# Nanobody variants against a Streptomyces anti-sigma factor antagonist

The target was an anti-sigma factor antagonist from Streptomyces.

Target sequence, possibly a single domain of the protein: MPDRALVVTADHSPSGAVVLRLKGVLDHLTAARFRRTVEEIPLRAESPLVLDMSRLSFCDSVGLTELLLAHRRARTASTSVLLVGVSRELGHLLELTGVDRVLTAGEGPVGGPGDGSRPARE

Starting nanobody, numbered sequentially along the chain: EVQLVESGGGLVQPGGSLTLSCAASGFTFGSYVMAWYRQAPGKKRELVAYILSSGSANYMKSVKGRFTISRDNAKNSVYLQMNSLRAEDTAVYYCAANQTTSLQPYWGQGTLVTVSS

A model of the two together, with the target as the first chain:
């Protein structure tokens, strides 16, 4: 089962943002590897921790807990988590569990709402 | 209302180049992460590149070094310069805008890129 592992790659941009790219499966077997990687990331205020979910094939309830822990760490550093590349299936799961609201809520010095979240309709 | 309008797609030979553009309206463009996705026939939509509000860019491995994403906040536009195009780059390309307060990106309608001899 060589492809059931999780590979997490950290990319530190010149702007100070950190991108974590997840490939594989985030579950009870791989959660510790993800957590260790997140704990090692030097986060800066106002520079989000970007999670690239485009190669994540599966995420269970333990995986969701890890996303929430990463969010808490980002809040402690006065920043936030931003997910990109979320599959339709994972996005629906996040909405059903309410995890999406927790991940997008912030108490730090996050900028004001730039949110035109209303559907694009006339 | 939010609109994202892609343009610049077309037919190009292998090794050729195209520039895709995405014009945005109806939201505060400068605070969003902008992205390009693509969907080849019979495949799932995949993230190609994204660019943070700061201008910091990121790319999938297969396009790194060949594609360049950029943004012009004054024109509310994001671009994808595609060089050294290959048949495998054939897809409908979508512009997307990601918010820090929502996991549901805004999507454009897509523009078709066909790489064929």

Every structure and outcome here was predicted by computer, and none was measured in the laboratory.

## T101R

The first candidate, T101R in the nanobody's CDR3 loop, ranked about the same as the starting design. The start could not be placed reliably on the target, so Thr101 had no contacts to compare. Arg101 lay against target Glu107 and formed a salt bridge with it. An exposed charge pair may gain little over the same groups surrounded by water, which could explain the unchanged rank. The starting design remained the current lead.

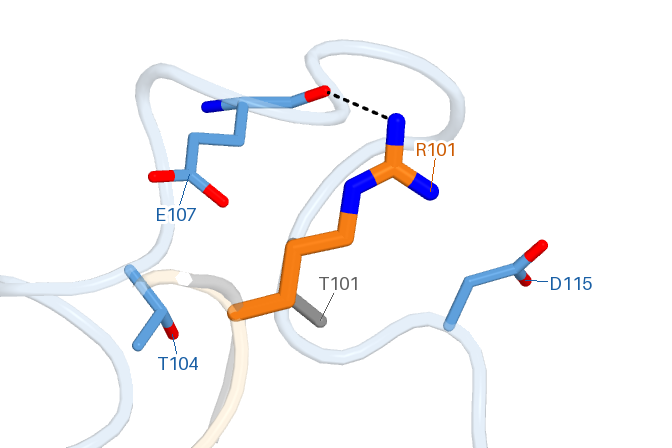
T101R beside target Thr104, Glu107 and Asp115, with the old side chain in gray, the new one in orange and target residues in blue. Each close-up shows one of several predicted models, with close polar atoms joined by dashes; the description keeps to bonds found in a majority of the models.

## N58D in the starting design

With N58D in CDR2, the candidate ranked worse than the current lead. The mutation replaced a neutral amide with a negatively charged group of nearly the same shape. Neither version had a dependable modelled position on the target, so contacts could not explain the decline. Asn58 was retained.

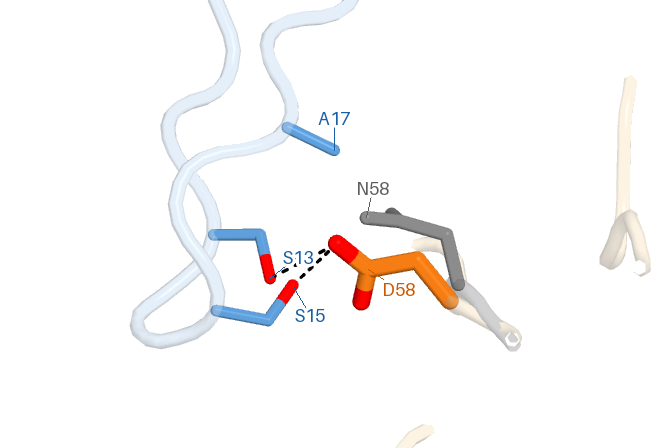
N58D near target Ser13, Ser15 and Ala17, with the old binder laid onto the new pose.

## T100Y

Computed binding went down with T100Y in CDR3. A small, branched side chain gave way to a large aromatic one, but the arrangement of the complex was uncertain both before and after. No particular clash or lost contact could be blamed, and the mutation was dropped.

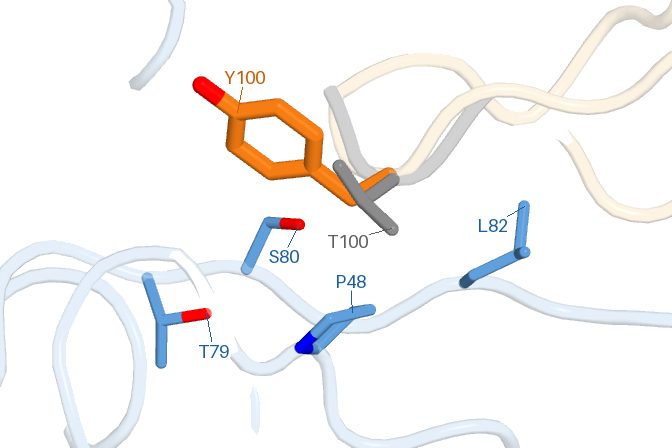
T100Y near target Pro48, Thr79, Ser80 and Leu82, with the old binder laid onto the new pose.

## T100N

T100N, at the same CDR3 position, ranked worse than the current lead. This candidate also lacked a reliable placement. Both tyrosine and asparagine gave up threonine's compact, methyl-bearing branch, so that shape may have mattered, although there were no contacts to confirm it. Thr100 stayed.

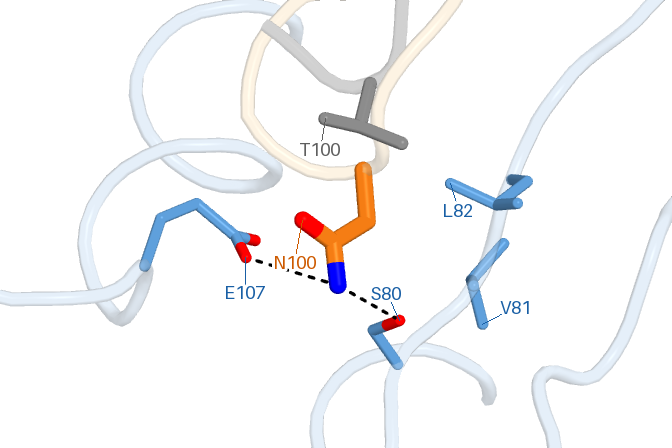
T100N with target Ser80, Val81, Leu82 and Glu107.

## L103I

The CDR3 mutation L103I ranked far better than the current lead. With leucine here, the nanobody had no well-defined place on the target. With isoleucine it did, and the new side chain nestled against target Leu83 on a strand, Val86 in a loop, and the helical residues Leu94, Asp100, Leu103 and Thr104.

Much of this patch was hydrophobic, a natural match for an aliphatic side chain. Because leucine and isoleucine have the same size and similar hydrophobicity, the difference probably came from shape: branching closer to the backbone may have fitted the patch better or steadied CDR3. This candidate became the current lead.

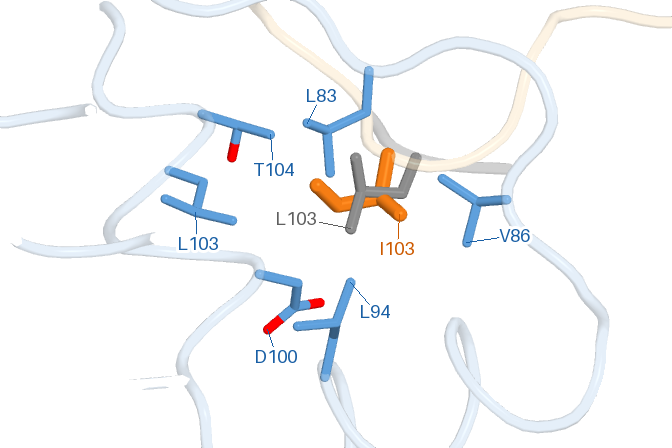
L103I among target Leu83, Val86, Leu94, Asp100, Leu103 and Thr104.

## Q104R

Adding Q104R at the next CDR3 position was expected to enhance affinity. Gln104 had only grazed target Val86, Ser87 and Gly91, whereas Arg104 formed a salt bridge with Glu95 on a target helix. Arginine's reach and positive charge likely turned a marginal position into a useful one.

The neighboring binder residue Ile103 also adjusted, gaining contact with target Gly91 while losing target Val86, Leu103 and Thr104. Those particular contacts were evidently dispensable. The current lead now carried L103I and Q104R.

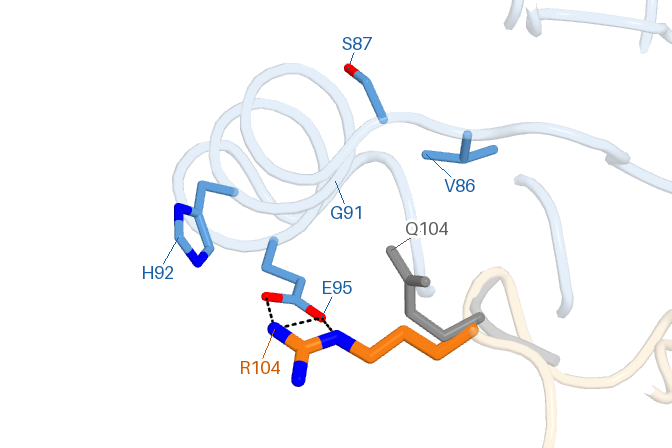
Q104R with target Val86, Ser87, Gly91, His92 and Glu95.

## Y50N on the L103I/Q104R background

Y50N in CDR2 sent computed binding sharply down. Tyr50 had rested against Asp52 and Val84 on the target's strands and made a hydrogen bond to that aspartate. With Asn50, the nanobody could no longer be placed with confidence. Asparagine can form hydrogen bonds, but it probably lacked both the reach and the broad packing surface of tyrosine. The current lead was unchanged.

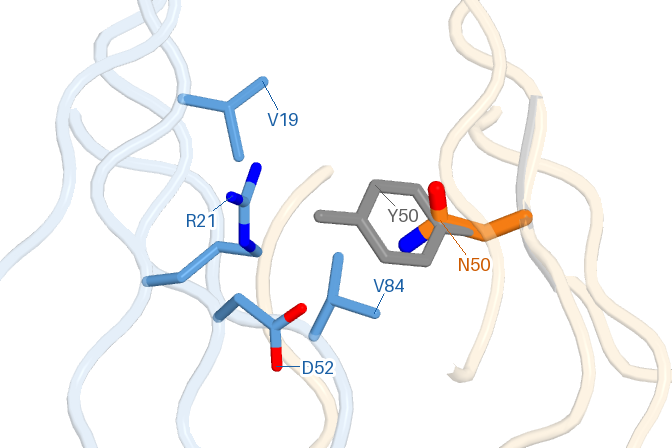
Y50N near target Val19, Arg21, Asp52 and Val84, with the variant laid onto the earlier design's pose.

## S102F

The candidate carrying S102F in CDR3 ranked far worse. Ser102 had made only glancing contact with target Thr104, yet phenylalanine left the complex without a reliable arrangement. Losing so faint a contact hardly explained the result. More plausibly, the bulky ring crowded the interface or disturbed the loop next to binder Ile103. Serine was kept.

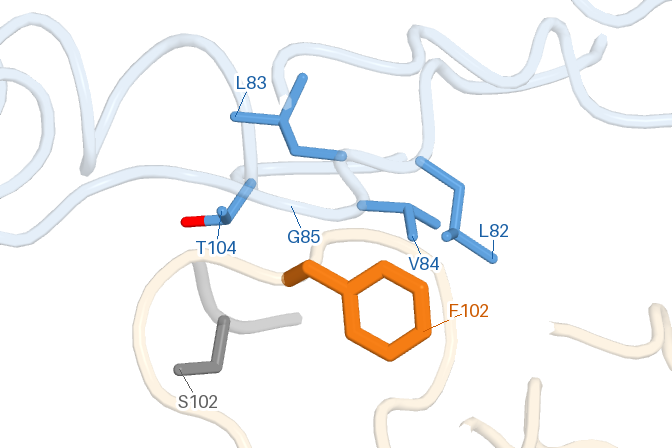
S102F near target Leu82, Leu83, Val84, Gly85 and Thr104, with the variant superimposed on the earlier design's pose.

## N58D on the L103I/Q104R background

Made this time in the current lead, N58D was expected to reduce affinity greatly. Asn58 in CDR2 had sat at the fringe of Asp11, Val19 and Arg21 on the target's strands, and the Asp58 candidate had no trustworthy placement.

Target Arg21 might seem to invite an acidic partner, but Asp11 was nearby too. Repulsion from that aspartate, or the cost of partly burying a charge, could have outweighed any attraction. The mutation had now ranked worse on both backgrounds and was set aside.

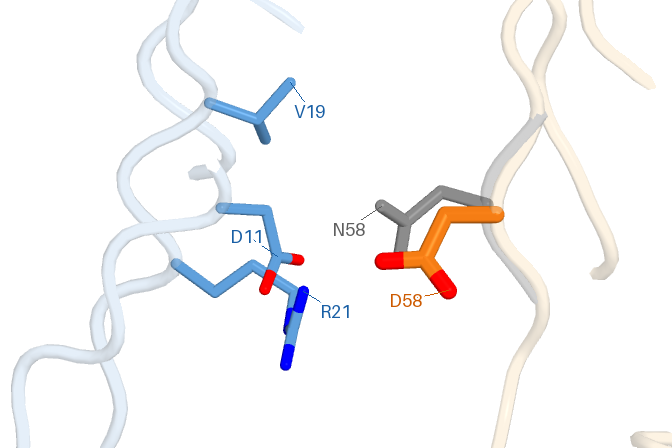
N58D near target Asp11, Val19 and Arg21, with the variant laid onto the earlier design's pose.

## S54D

Computed binding went up with S54D in CDR2. Binder Ser54 had merely brushed Ser15 in a target loop. Asp54 sat against that serine and formed hydrogen bonds with target Ser13 and Ser15, including the backbone of Ser15. A carboxylate is a good acceptor for hydroxyl and backbone amide groups, which likely explained why an acid suited this spot.

Nonpolar contacts appeared elsewhere as well: the binder's framework Leu47 met target Val84, and its CDR2 Leu52 met target Val19. These may have contributed to the gain. S54D joined L103I and Q104R in the current lead.

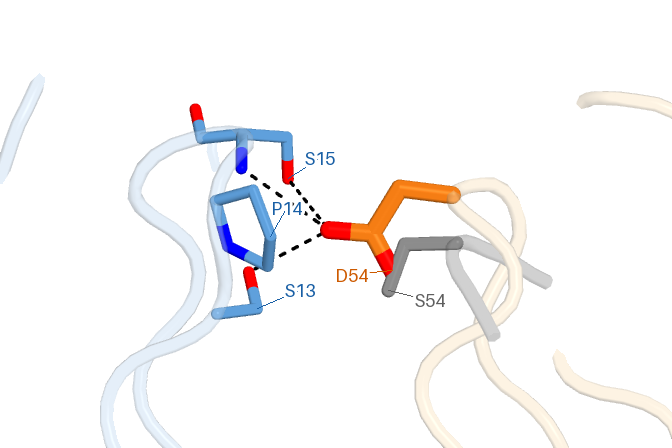
S54D with target Ser13, Pro14 and Ser15.

## Y50L

Y50L ranked far below the current lead. Tyr50 in CDR2 had covered target Val19, Asp52 and Val84 while hydrogen bonding to Asp52. Leu50 kept only the contact with Val19, and the nanobody shifted on the target.

In the new arrangement, framework Tyr37 hydrogen bonded to target Asp52 and touched target Ser54, while the backbone of binder Leu47 bonded to target Arg21. However, Leu47 lost its packing against target Ser54 and Val84, and binder Lys44 lost its salt bridge to target Glu89. The new contacts did not compensate, suggesting that hydrophobicity alone could not replace tyrosine's ring and hydroxyl. The mutation was not carried forward.

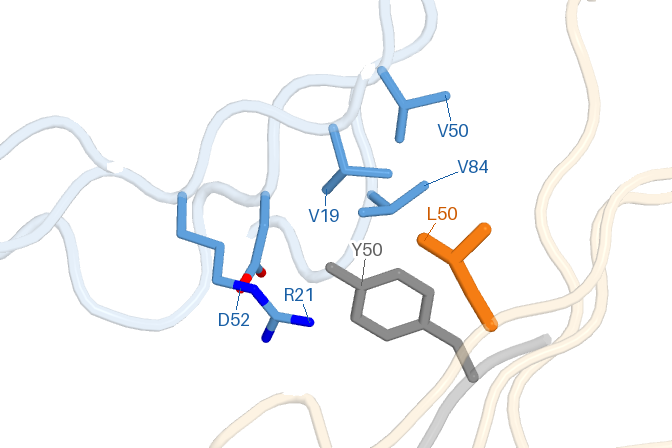
Y50L with target Val19, Arg21, Val50, Asp52 and Val84.

## L52K

A large fall in computed binding followed L52K in CDR2. Leu52 had leaned on target Val19, whereas Lys52 only skimmed target Ala17, Pro48 and Val50. These nonpolar neighbors offered little to a charged amine, a likely reason for the poor fit.

The effect spread across the interface. Binder Leu47 lost target Val84, binder Thr100 lost target Ser80, and binder Asp54 gave up its hydrogen bond to the backbone of target Ser15. Leu52 was retained.

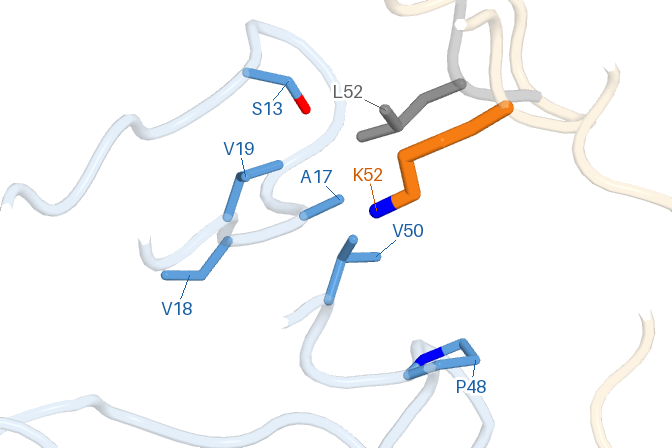
L52K with target Ala17, Val19, Pro48 and Val50 among the residues drawn.

## Y50N on the S54D/L103I/Q104R background

Y50N, repeated with Asp54 present, ranked far worse than the current lead. Tyr50 had supplied packing against target Val19, Asp52 and Val84 and a hydrogen bond to Asp52, while asparagine again left the binding geometry unresolved. The added hydrogen bonds from binder Asp54 apparently could not make up for the missing tyrosine, and the current lead stood.

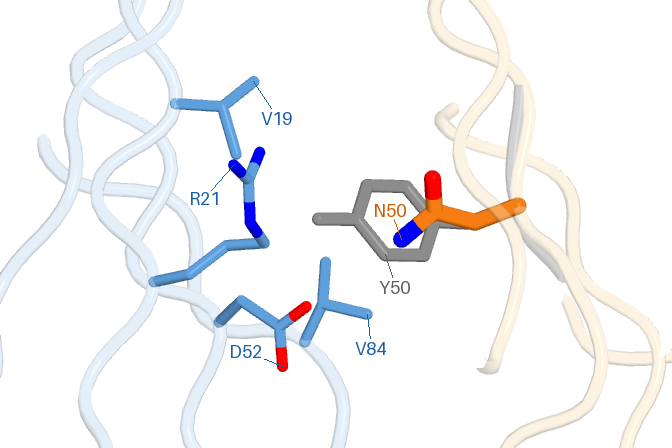
Y50N beside target Val19, Arg21, Asp52 and Val84, with the variant overlaid on the earlier design's pose.

## L52H

The mutation L52H was expected to reduce affinity. Where Leu52 had contacted target Val19, His52 settled against the smaller Ala17. Binder Thr100 gained contact with target Pro48, but hydrogen bonds were lost between binder Asp54 and the target Ser15 backbone, and between binder Asn58 and target Arg21.

Histidine preserved some packing, perhaps explaining why it cost less than lysine. Its flat, polar ring still seemed a poorer match for this surface than leucine, and it was not kept.

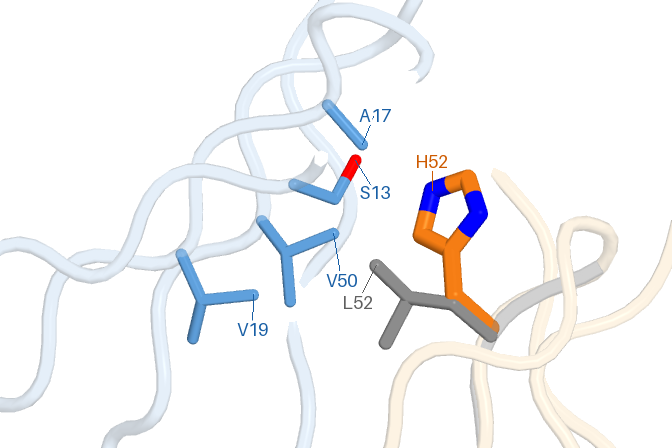
L52H with target Ser13, Ala17, Val19 and Val50.

## L52P

With L52P, computed binding dropped steeply. Leucine's contact with target Val19 disappeared, and Pro52 found no consistent partner. The nanobody shifted, bringing CDR1 Val33 against target Val84, and binder Asp54 lost its bond to the target Ser15 backbone.

Proline has little reach and restricts the backbone, so it may have distorted CDR2. Lysine, histidine and proline all cost that same hydrogen bond, suggesting that Leu52 helped position Asp54. The current lead kept its leucine.

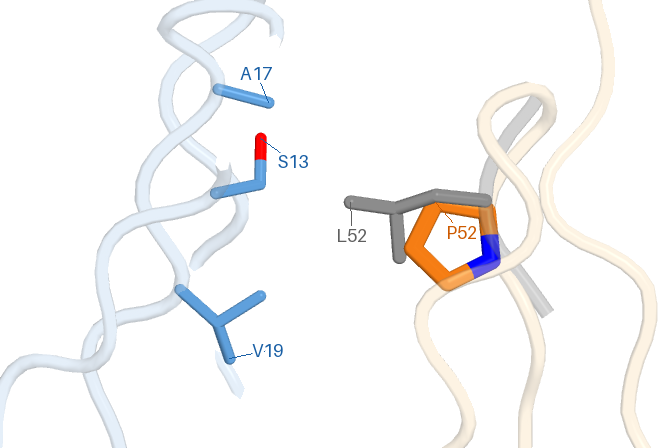
L52P with target Ser13, Ala17 and Val19.

## R104I

R104I in CDR3 ranked far worse than the current lead. Arg104 had lain against target Gly91 and formed a salt bridge with Glu95. Ile104 scarcely reached that glutamate, and binder Ile103 also lost contact with Gly91. Isoleucine, like the original glutamine, was shorter than arginine and uncharged, supporting the inference that this position benefited from a long, positive side chain. Arg104 stayed.

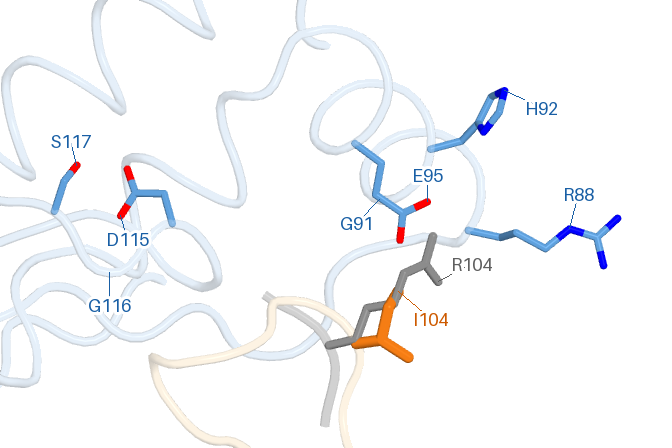
R104I with target Arg88, Gly91, His92 and Glu95 among the residues drawn.

## S54D, L103I and Q104R together

The best design overall carried S54D, L103I and Q104R. It ranked far better than the start and had a confidently predicted interface.

Final sequence: EVQLVESGGGLVQPGGSLTLSCAASGFTFGSYVMAWYRQAPGKKRELVAYILSDGSANYMKSVKGRFTISRDNAKNSVYLQMNSLRAEDTAVYYCAANQTTSIRPYWGQGTLVTVSS

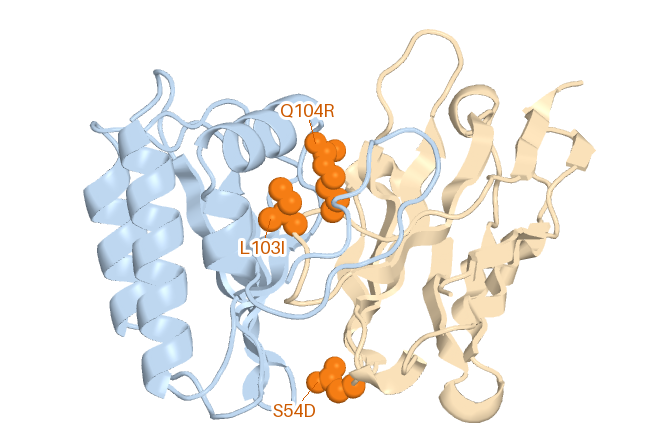
The whole final complex, with the target in pale blue, the binder in pale orange and the side chains that differ from the start as orange spheres.

## What the predictions favored for this target

On the target's strands and adjoining loop, the predictions favored a CDR2 that combined packing with hydrogen bonds. Binder Tyr50 provided a ring against target Val19 and Val84 and a hydroxyl for Asp52. Position 52 did best with aliphatic leucine against target Val19, position 54 with an acidic acceptor for target Ser13 and Ser15, and position 58 with a neutral amide beside target Arg21.

Toward the target's helices, they favored a branched hydrophobic residue followed by a long, positive one in CDR3. Ile103 finished against target Leu83, Gly91, Leu94, Glu95 and Asp100, while Arg104 paired with Glu95. Small residues were preferred nearby, with Thr100 against target Ser80 and Leu82, and serine at position 102.

Other binder residues supported the modelled interface but were never varied. Val33 contacted target Leu82, Tyr37 bonded to the target Gly85 backbone, Lys44 paired with target Glu89, and Leu47 rested on target Ser54 and Val84.

The predictions argued against smaller replacements for binder Tyr50, polar residues or proline at 52, aspartate at 58, tyrosine or asparagine at 100, a bulky ring at 102, and an uncharged residue at 104. A new salt bridge alone was not always rewarded, as Arg101 showed, while at position 103 the predictions strongly preferred isoleucine even to its close relative leucine.